User: The target is a YdeI/OmpD-associated family protein from Bacteroidota.

Target sequence: MTIKTGENGSWSILDEVEELVIPENLNDDFANSQGSFDYFNGLSKSTKKILLYWVISAKRKVTRRKRNLEIAENASKNLIPKQFR

Starting nanobody, numbered sequentially: QVQLVESGGGLVQAGGSLRLSCAVSGRTLSGFGGGWFRQAPGKEREFVATISRSGGSTLYADSVKGRFTISRDTAKNMVFLQMNSLKIEDTALYYCAVDRSLGDSPSDNERRFIYWGQGTQVTVSS

Predicted complex (target, then binder):
């Protein structure tokens, strides 16, 4: 699916998850956790979507931040967060 | 940690051709999709062309379709823009950018792009 700016007037949070869009703060956490991006990138599409949705569905910024760090830190150990194992 | 270096800009006569190159370096972002955007003096930066992560899908601004071709060399982590039949209106600072989506759908949405180069100037004279 090709996505063009303005085709439906707005992006939804679910459209970002479906396209596997990495939040900027999570990209930063991957950059600070050696090996974490490569592990995350190797996960199935469905597993990536579950984790990305978990992050973006957090209502509070502090919770979202904790979830970003948890994904990146576990990925550096070749794991997904414990609640998804 | 990710760095983008554009090259290949310059002065060219209308109707001429240029090829822009973008070298992408960094430990964890190889394999992202890429894009080219441009900004003329006094204007907002605009979408030119984007290519999916796999290289299998592309998207072009209407103003450049049929004249510009985006491509990539995944082994060298490079993105290219071949610009043919250049017009005075193509004069701009051209930026390379990395798409933060791990999907395979190219996008014209600037907000999807992270890590930008400093740009290479393209000037088309009559």
């Amino acid at each position: 699916m090709t996505i063009k700016t303005g085709e439906n007037g707005s992006w939804s949070i679910l459209d970002e998850v479906e396209e596997l869009v990495i939040p900027e703060n999570l990209n930063d956490d991957f950059a600070n956790s050696q090996g974490s991006f490569d592990y995350f990138n190797g996960l199935s599409k469905s597993t990536k979507k579950i984790l990305l949705y978990w992050v973006i569905s957090a209502k509070r910024k502090v919770t979202r931040r904790k979830r970003n760090l948890e994904i990146a830190e576990n990925a550096s150990k070749n794991l997904i967060p414990k609640q998804f194992r | 940690q990710v760095q983008l270096v554009e090259s290949g800009g310059g002065l060219v006569q209308a109707g001429g051709s240029l090829r822009l190159s973008c070298a992408v370096s960094g430990r964890t972002l190889s394999g992202f999709g890429g894009g080219w955007f441009r900004q003329a003096p006094g204007k907002e930066r605009e979408f030119v062309a984007t290519i999916s992560r796999s290289g299998g899908s592309t998207l072009y601004a209407d103003s450049v379709k049929g004249r510009f071709t985006i491509s990539r060399d995944t082994a060298k982590n490079m993105v290219f823009l071949q610009m043919n039949s250049l017009k005075i209106e193509d004069t701009a600072l051209y930026y390379c950018a990395v798409d933060r989506s791990l999907g395979d759908s190219p996008s014209d949405n600037e907000r999807r792009f992270i890590y930008w180069g400093q740009g290479t100037q393209v000037t088309v004279s009559s």

Advisor: The structures and binding outcomes here are computational estimates, and none has been measured.

User: In the binder's CDR1, Arg27 hydrogen-bonds to the backbone of target Ala31, and Ser30 grazes target Phe37. Does R27N with S30A leave affinity intact?

Advisor: No, predicted affinity drops sharply, and the variant has no reliable binding pose. The shorter asparagine may not reach the target as arginine does, but either substitution could be responsible.

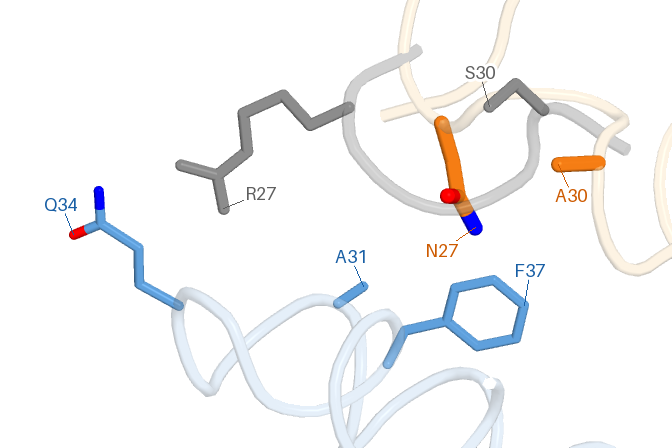
R27N and S30A on the parent's pose near target Ala31 and Phe37, with old side chains gray, new ones orange and target residues blue. Here and below, any dashes link polar atoms that lie close in one sampled model; the text goes by what most predictions agree on, which may be fewer bonds.

User: Binder Arg53, in CDR2, hydrogen-bonds to target Asn41. Ser101, in CDR3, bonds to the backbone of target Glu19 and rests against Val21. Where does R53L with S101Y stand relative to the parent sequence?

Advisor: Far behind in predicted binding, with no dependable pose. Leucine's side chain cannot hydrogen-bond, and tyrosine may be too bulky so near the target's backbone.

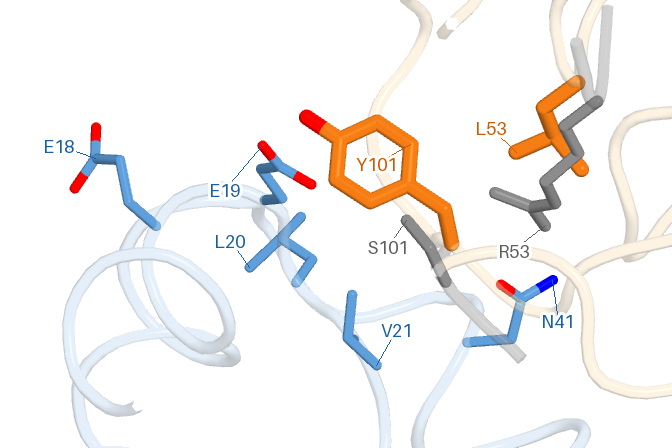
S101Y and R53L near target Glu19, Val21 and Asn41.

User: Ser105, in CDR3, hydrogen-bonds to target Glu19 and the backbone of Met1. Is binding stronger or weaker with S105R?

Advisor: Stronger, by prediction, so S105R enters the parent sequence. Arg105 lies against target Glu19, while binder Leu59, Ser107 and Asp108 lose contacts with the target's N-terminus. A positive side chain probably suits this acidic region, and those N-terminal contacts seem dispensable.

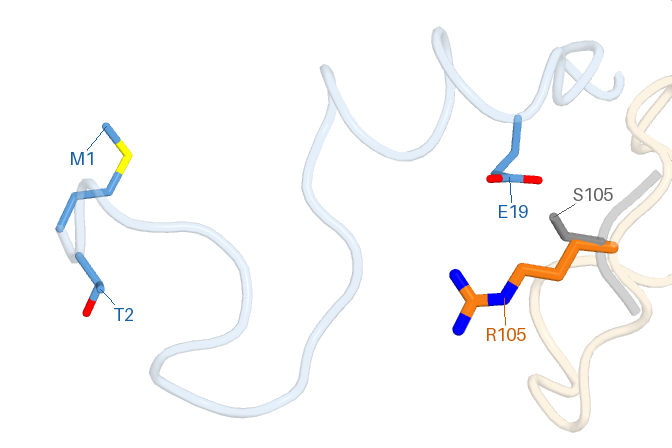
S105R near target Met1, Thr2 and Glu19.

User: Binder Gly31, in CDR1, brushes target Phe37, and Gly103, in CDR3, makes a backbone-to-backbone hydrogen bond with target Glu19. Does affinity survive G31N with G103L?

Advisor: No, computed affinity falls steeply. Asn31 meets target Phe37, Leu103 covers Glu19 and Leu20, and binder Arg112 gains a salt bridge to Glu19. However, Gly103's backbone bond goes, Arg53 loses target Asn41, and Arg100 loses its contact with target Glu24 and one hydrogen bond to Ile22. In this sequence, the losses may outweigh the added packing.

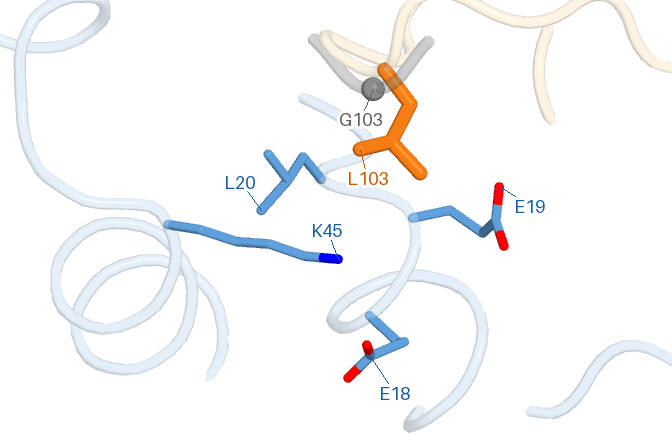
G103L near target Glu19, Leu20 and Lys45.

User: Binder Ser101 and Gly103 both bond to the backbone of target Glu19, while Arg111, also in CDR3, has no lasting contact. How does the S101Y, G103N and R111V variant compare with the parent?

Advisor: It is predicted to trail badly and finds no convincing pose. Enlarging two small residues may crowd the target's backbone, though R111V could contribute too.

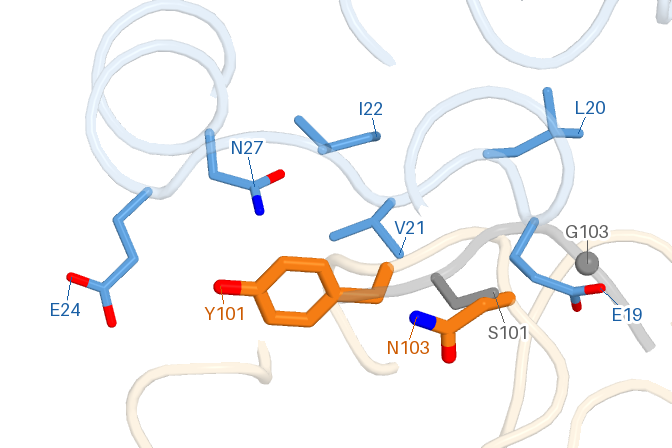
S101Y and G103N near target Glu19, Leu20 and Val21.

User: Binder Arg53 bonds to target Asn41. Arg100, in CDR3, touches target Val21 and Glu24 and hydrogen-bonds to Ile22's backbone. With R53K and R100K, is binding stronger or weaker?

Advisor: Much weaker in the prediction, with no settled pose. Lysine keeps the charge but lacks arginine's flat, branched hydrogen-bonding tip, so charge alone appears insufficient at one or both positions.

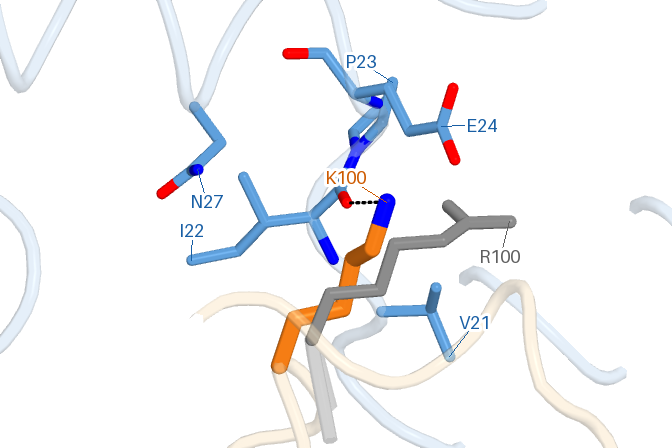
R100K near target Val21, Ile22 and Glu24.

User: Binder Gly34, in CDR1, has no stable target contact, whereas Arg100 bonds to the backbone of target Ile22 and Gly103 to that of Glu19. Do G34M, R100M and G103L together preserve affinity?

Advisor: Predicted affinity actually increases, and all three are carried forward. The pose shifts, with Met100 keeping the backbone-to-backbone bond to target Ile22 and packing against Ile22 and Asn27. Leu103 covers target Glu19 and Leu20, while Met34 stays out of contact. Binder Arg27 gains a salt bridge to target Asp28, although Ser101 leaves target Val21 and Arg105 leaves Glu19.

The nonpolar side chains plausibly suit the target's hydrophobic loop from Leu20 to Ile22. G103L fared badly alongside G31N, so its value may depend on the accompanying residues.

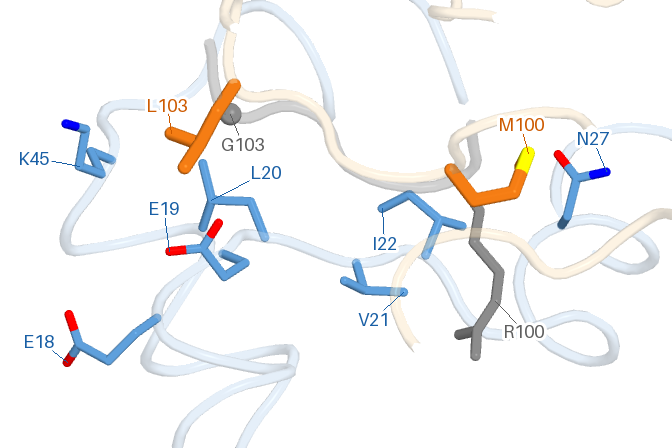
R100M and G103L near target Glu19, Leu20, Ile22 and Asn27.

User: Binder Met100 now sits against target Ile22 and Asn27, and Leu103 against Glu19 and Leu20. Where does reverting them, with M100R and L103G, put the variant?

Advisor: Far below the parent in modelled binding. The pose moves, and Arg100 returns to target Val21 and Glu24, while Gly103 hardly reaches the target. Binder Arg27 loses target Asp28, and Asn109 loses target Trp11. Met34 is still present, so it cannot sustain the gain alone. The Met100 and Leu103 pair matters, though their shares are unresolved.

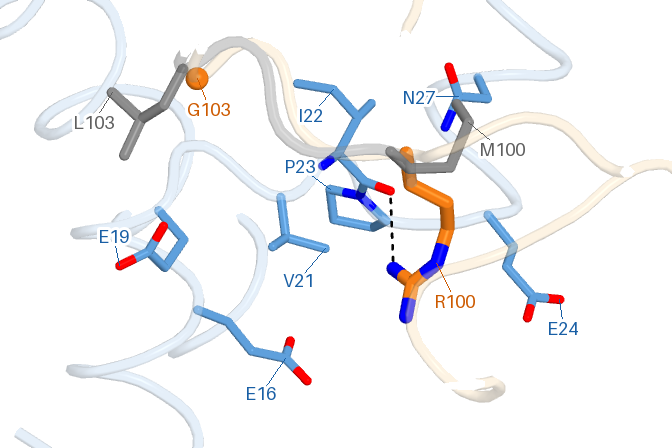
M100R and L103G near target Glu19, Val21, Ile22 and Glu24.

User: In CDR3, Leu102 pairs its backbone with target Leu20 and nestles among Leu20, Ile22, Phe37, Phe40 and Lys48. Leu103 covers target Glu19 and Leu20, and Pro106 makes no steady contact. Stronger or weaker with L102G, L103H and P106R?

Advisor: Far weaker, as computed, and no credible pose emerges. Glycine would leave a largely hydrophobic pocket empty, which is the likeliest cause, but the other substitutions may also disturb the loop.

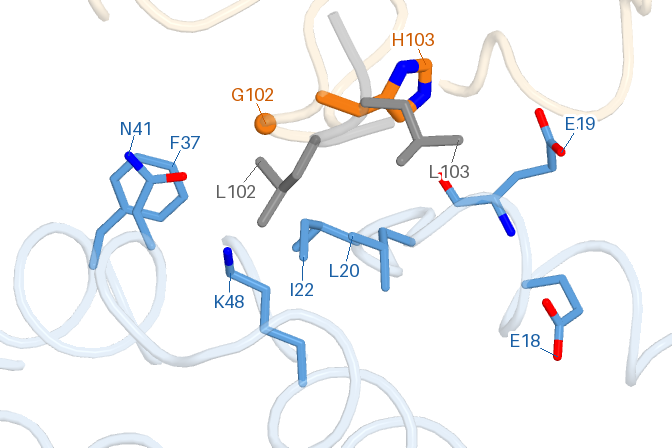
L102G and L103H on the parent's pose near target Leu20, Ile22, Phe37 and Lys48.

User: Binder Arg111 now rests on target Trp11. Tyr115, at the end of CDR3, lies against target Glu24 and hydrogen-bonds to Asn27. Does affinity hold with R111S and Y115E?

Advisor: No, a large drop is predicted, with no reliable pose. Glutamate would put a negative charge near target Glu24 and Asp28, and serine offers the tryptophan ring little surface. Either could hurt.

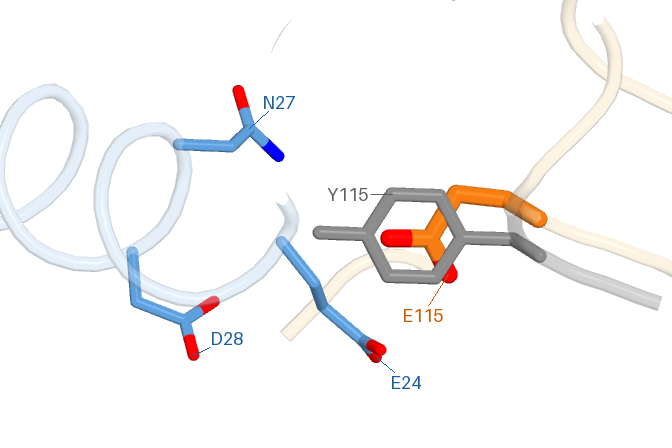
Y115E near target Glu24, Asn27 and Asp28.

User: Phe32, in CDR1, contacts target Phe37, and binder Met100 contacts target Ile22 and Asn27. How does F32M with M100L rank against the parent?

Advisor: Far behind in predicted binding, without a well-defined pose. Both positions stay hydrophobic, so shape probably matters. The variant gives up an aromatic ring at 32 and replaces a flexible chain with a branched one at 100.

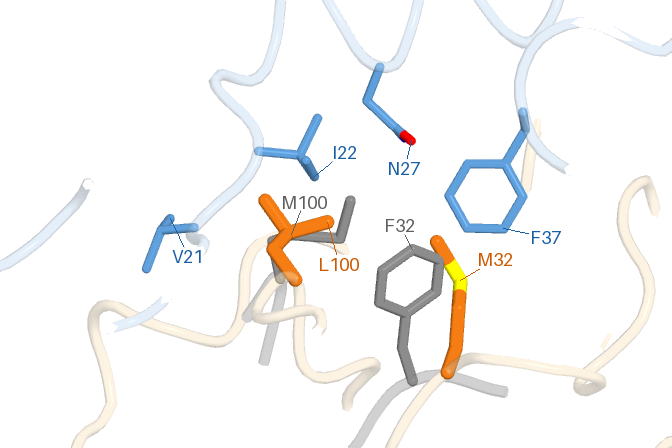
M100L and F32M near target Ile22, Asn27 and Phe37.

User: Binder Leu103 lies on target Glu19 and Leu20, and Ile114, in CDR3, on target Val21 and Glu24. Is the L103S and I114N variant stronger or weaker?

Advisor: Weaker, according to the prediction. Ser103 only skims the target, while Asn114 hydrogen-bonds to target Glu24. Binder Phe32 picks up target Ile22, but Met100 loses its packing there, and Arg27 loses its salt bridge to target Asp28. The new hydrogen bond apparently does not repay these losses.

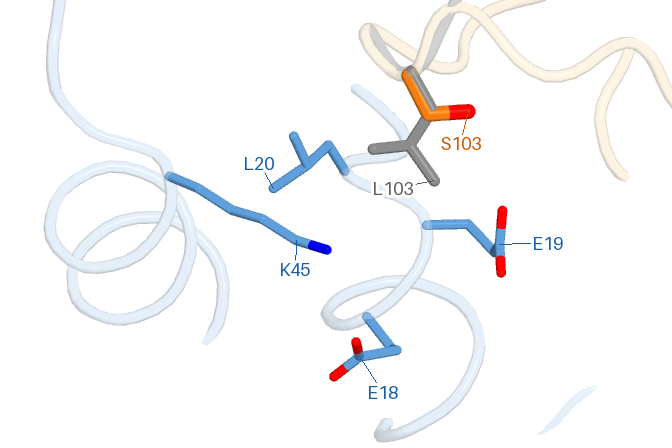
L103S near target Glu19, Leu20 and Lys45.

User: In CDR3, Asn109 touches target Trp11, and Arg112 lies against target Val21 and forms a salt bridge with Glu19. Do N109S and R112N leave affinity intact?

Advisor: No, modelled affinity drops heavily and the pose shifts. Ser109 loses target Trp11, and Asn112 keeps only Val21. Removing the positive partner of Glu19 is a plausible cause, though the lost tryptophan contact may matter too.

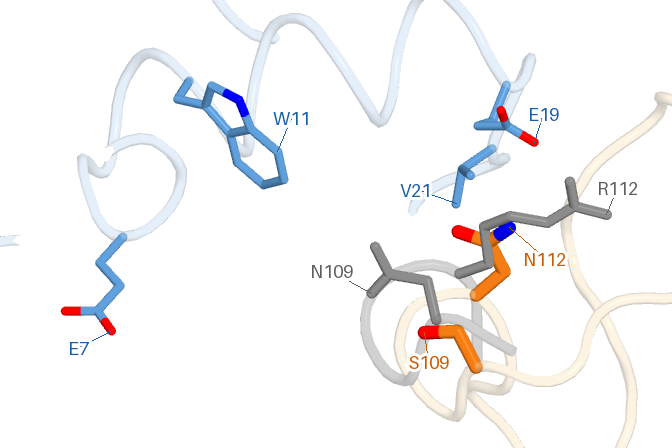
R112N and N109S near target Trp11, Glu19 and Val21.

User: Binder Ser101 hydrogen-bonds to the backbone of target Glu19. Where does S101N stand against the parent?

Advisor: Far behind in predicted binding, with no trustworthy pose, and here one substitution is responsible. Asparagine can also hydrogen-bond, so the position likely needs serine's small size and short reach. That fits both Tyr101 variants as well.

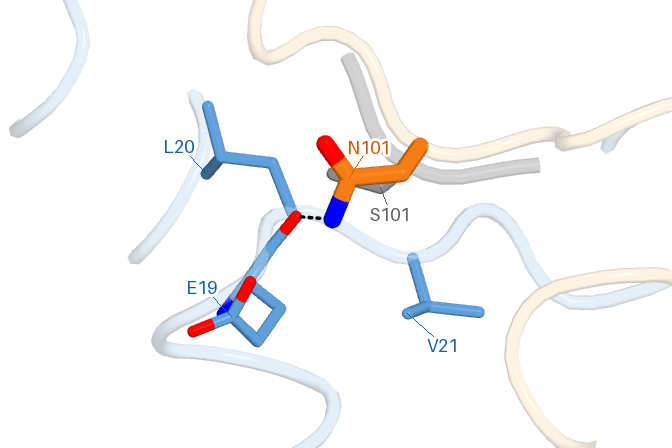
S101N near target Glu19, Leu20 and Val21.

User: Binder Gly31 currently makes no regular contact, and Ile114 rests on target Val21 and Glu24. Stronger or weaker with G31N and I114G?

Advisor: Stronger, as predicted, and both join the parent sequence. Asn31 packs against target Phe37, while Gly114 scarcely touches Glu24. Binder Tyr115 gains a backbone hydrogen bond to target Glu24, Phe32 reaches target Asn27, and Arg27 switches its salt bridge from target Asp28 to Asp38.

Glycine may let Tyr115 settle closer, though neither substitution is tested alone. Asn31 also appeared in a much poorer variant, so its context seems important.

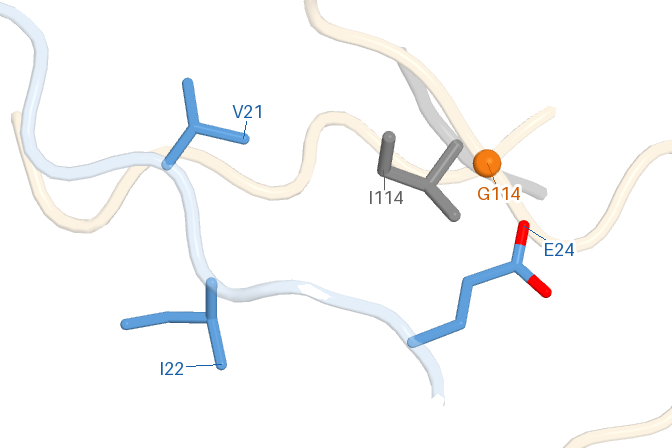
I114G near target Val21, Ile22 and Glu24.

User: Binder Ser101 bonds to the backbone of target Glu19, and Gly114 grazes Glu24. Tyr115 packs against target Glu24 and Asn27 and hydrogen-bonds to both and to Asp28. Does affinity withstand S101Q, G114E and Y115K?

Advisor: No, predicted affinity plunges, and no stable pose is found. Each substitution is suspect: glutamine enlarges position 101, glutamate may repel target Glu24, and lysine removes the tyrosine's ring and hydroxyl.

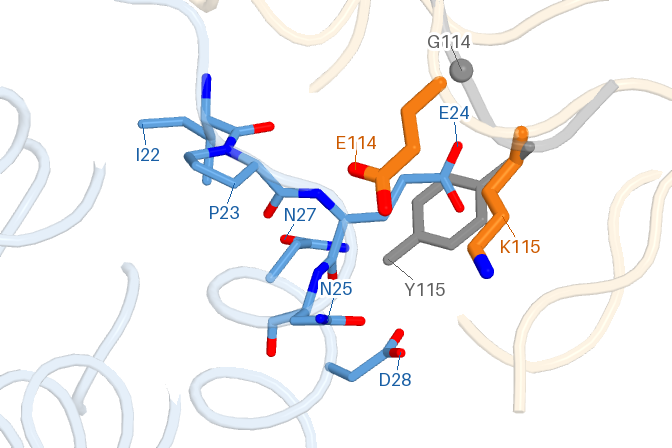
Y115K and G114E on the parent's pose near target Glu24, Asn27 and Asp28.

User: Which design is best overall?

Advisor: The one carrying G31N, G34M, R100M, G103L, S105R and I114G. It is predicted to bind far better than the starting nanobody, with a confidently modelled interface.

Its sequence is: QVQLVESGGGLVQAGGSLRLSCAVSGRTLSNFGMGWFRQAPGKEREFVATISRSGGSTLYADSVKGRFTISRDTAKNMVFLQMNSLKIEDTALYYCAVDMSLLDRPSDNERRFGYWGQGTQVTVSS

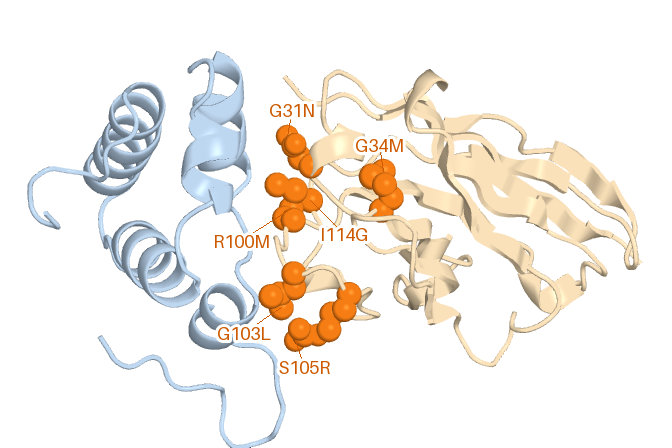
The final complex, with the target pale blue, the binder pale orange and side chains that differ from the start as orange spheres.

User: What does this target want from a binder?

Advisor: The predictions favor a CDR3 that hydrogen-bonds along the target's backbone from Glu19 to Ile22 and covers it with nonpolar side chains. Binder Leu102 fills the hydrophobic pocket, flanked by Met100 and Leu103, with a small serine at 101.

Around that core, they favor arginines facing acidic residues: binder Arg105 and Arg112 at target Glu19, and Arg27 at Asp38. Binder Asn31 and aromatic Phe32 cover target Phe37, while Asn109, Arg111 and Arg112 meet target Trp11. Tyr115, next to a glycine, supplies a ring and hydrogen bonds for target Glu24, Asn27 and Asp28.

They disfavor enlarging binder Ser101, emptying the Leu102 pocket, dropping the Arg112 salt bridge, or placing acidic side chains near target Glu24 and Asp28. Even swaps that preserve charge or hydrophobicity deserve caution. Most of these preferences come from combined substitutions, so they are less certain than the single-substitution results at 101 and 105.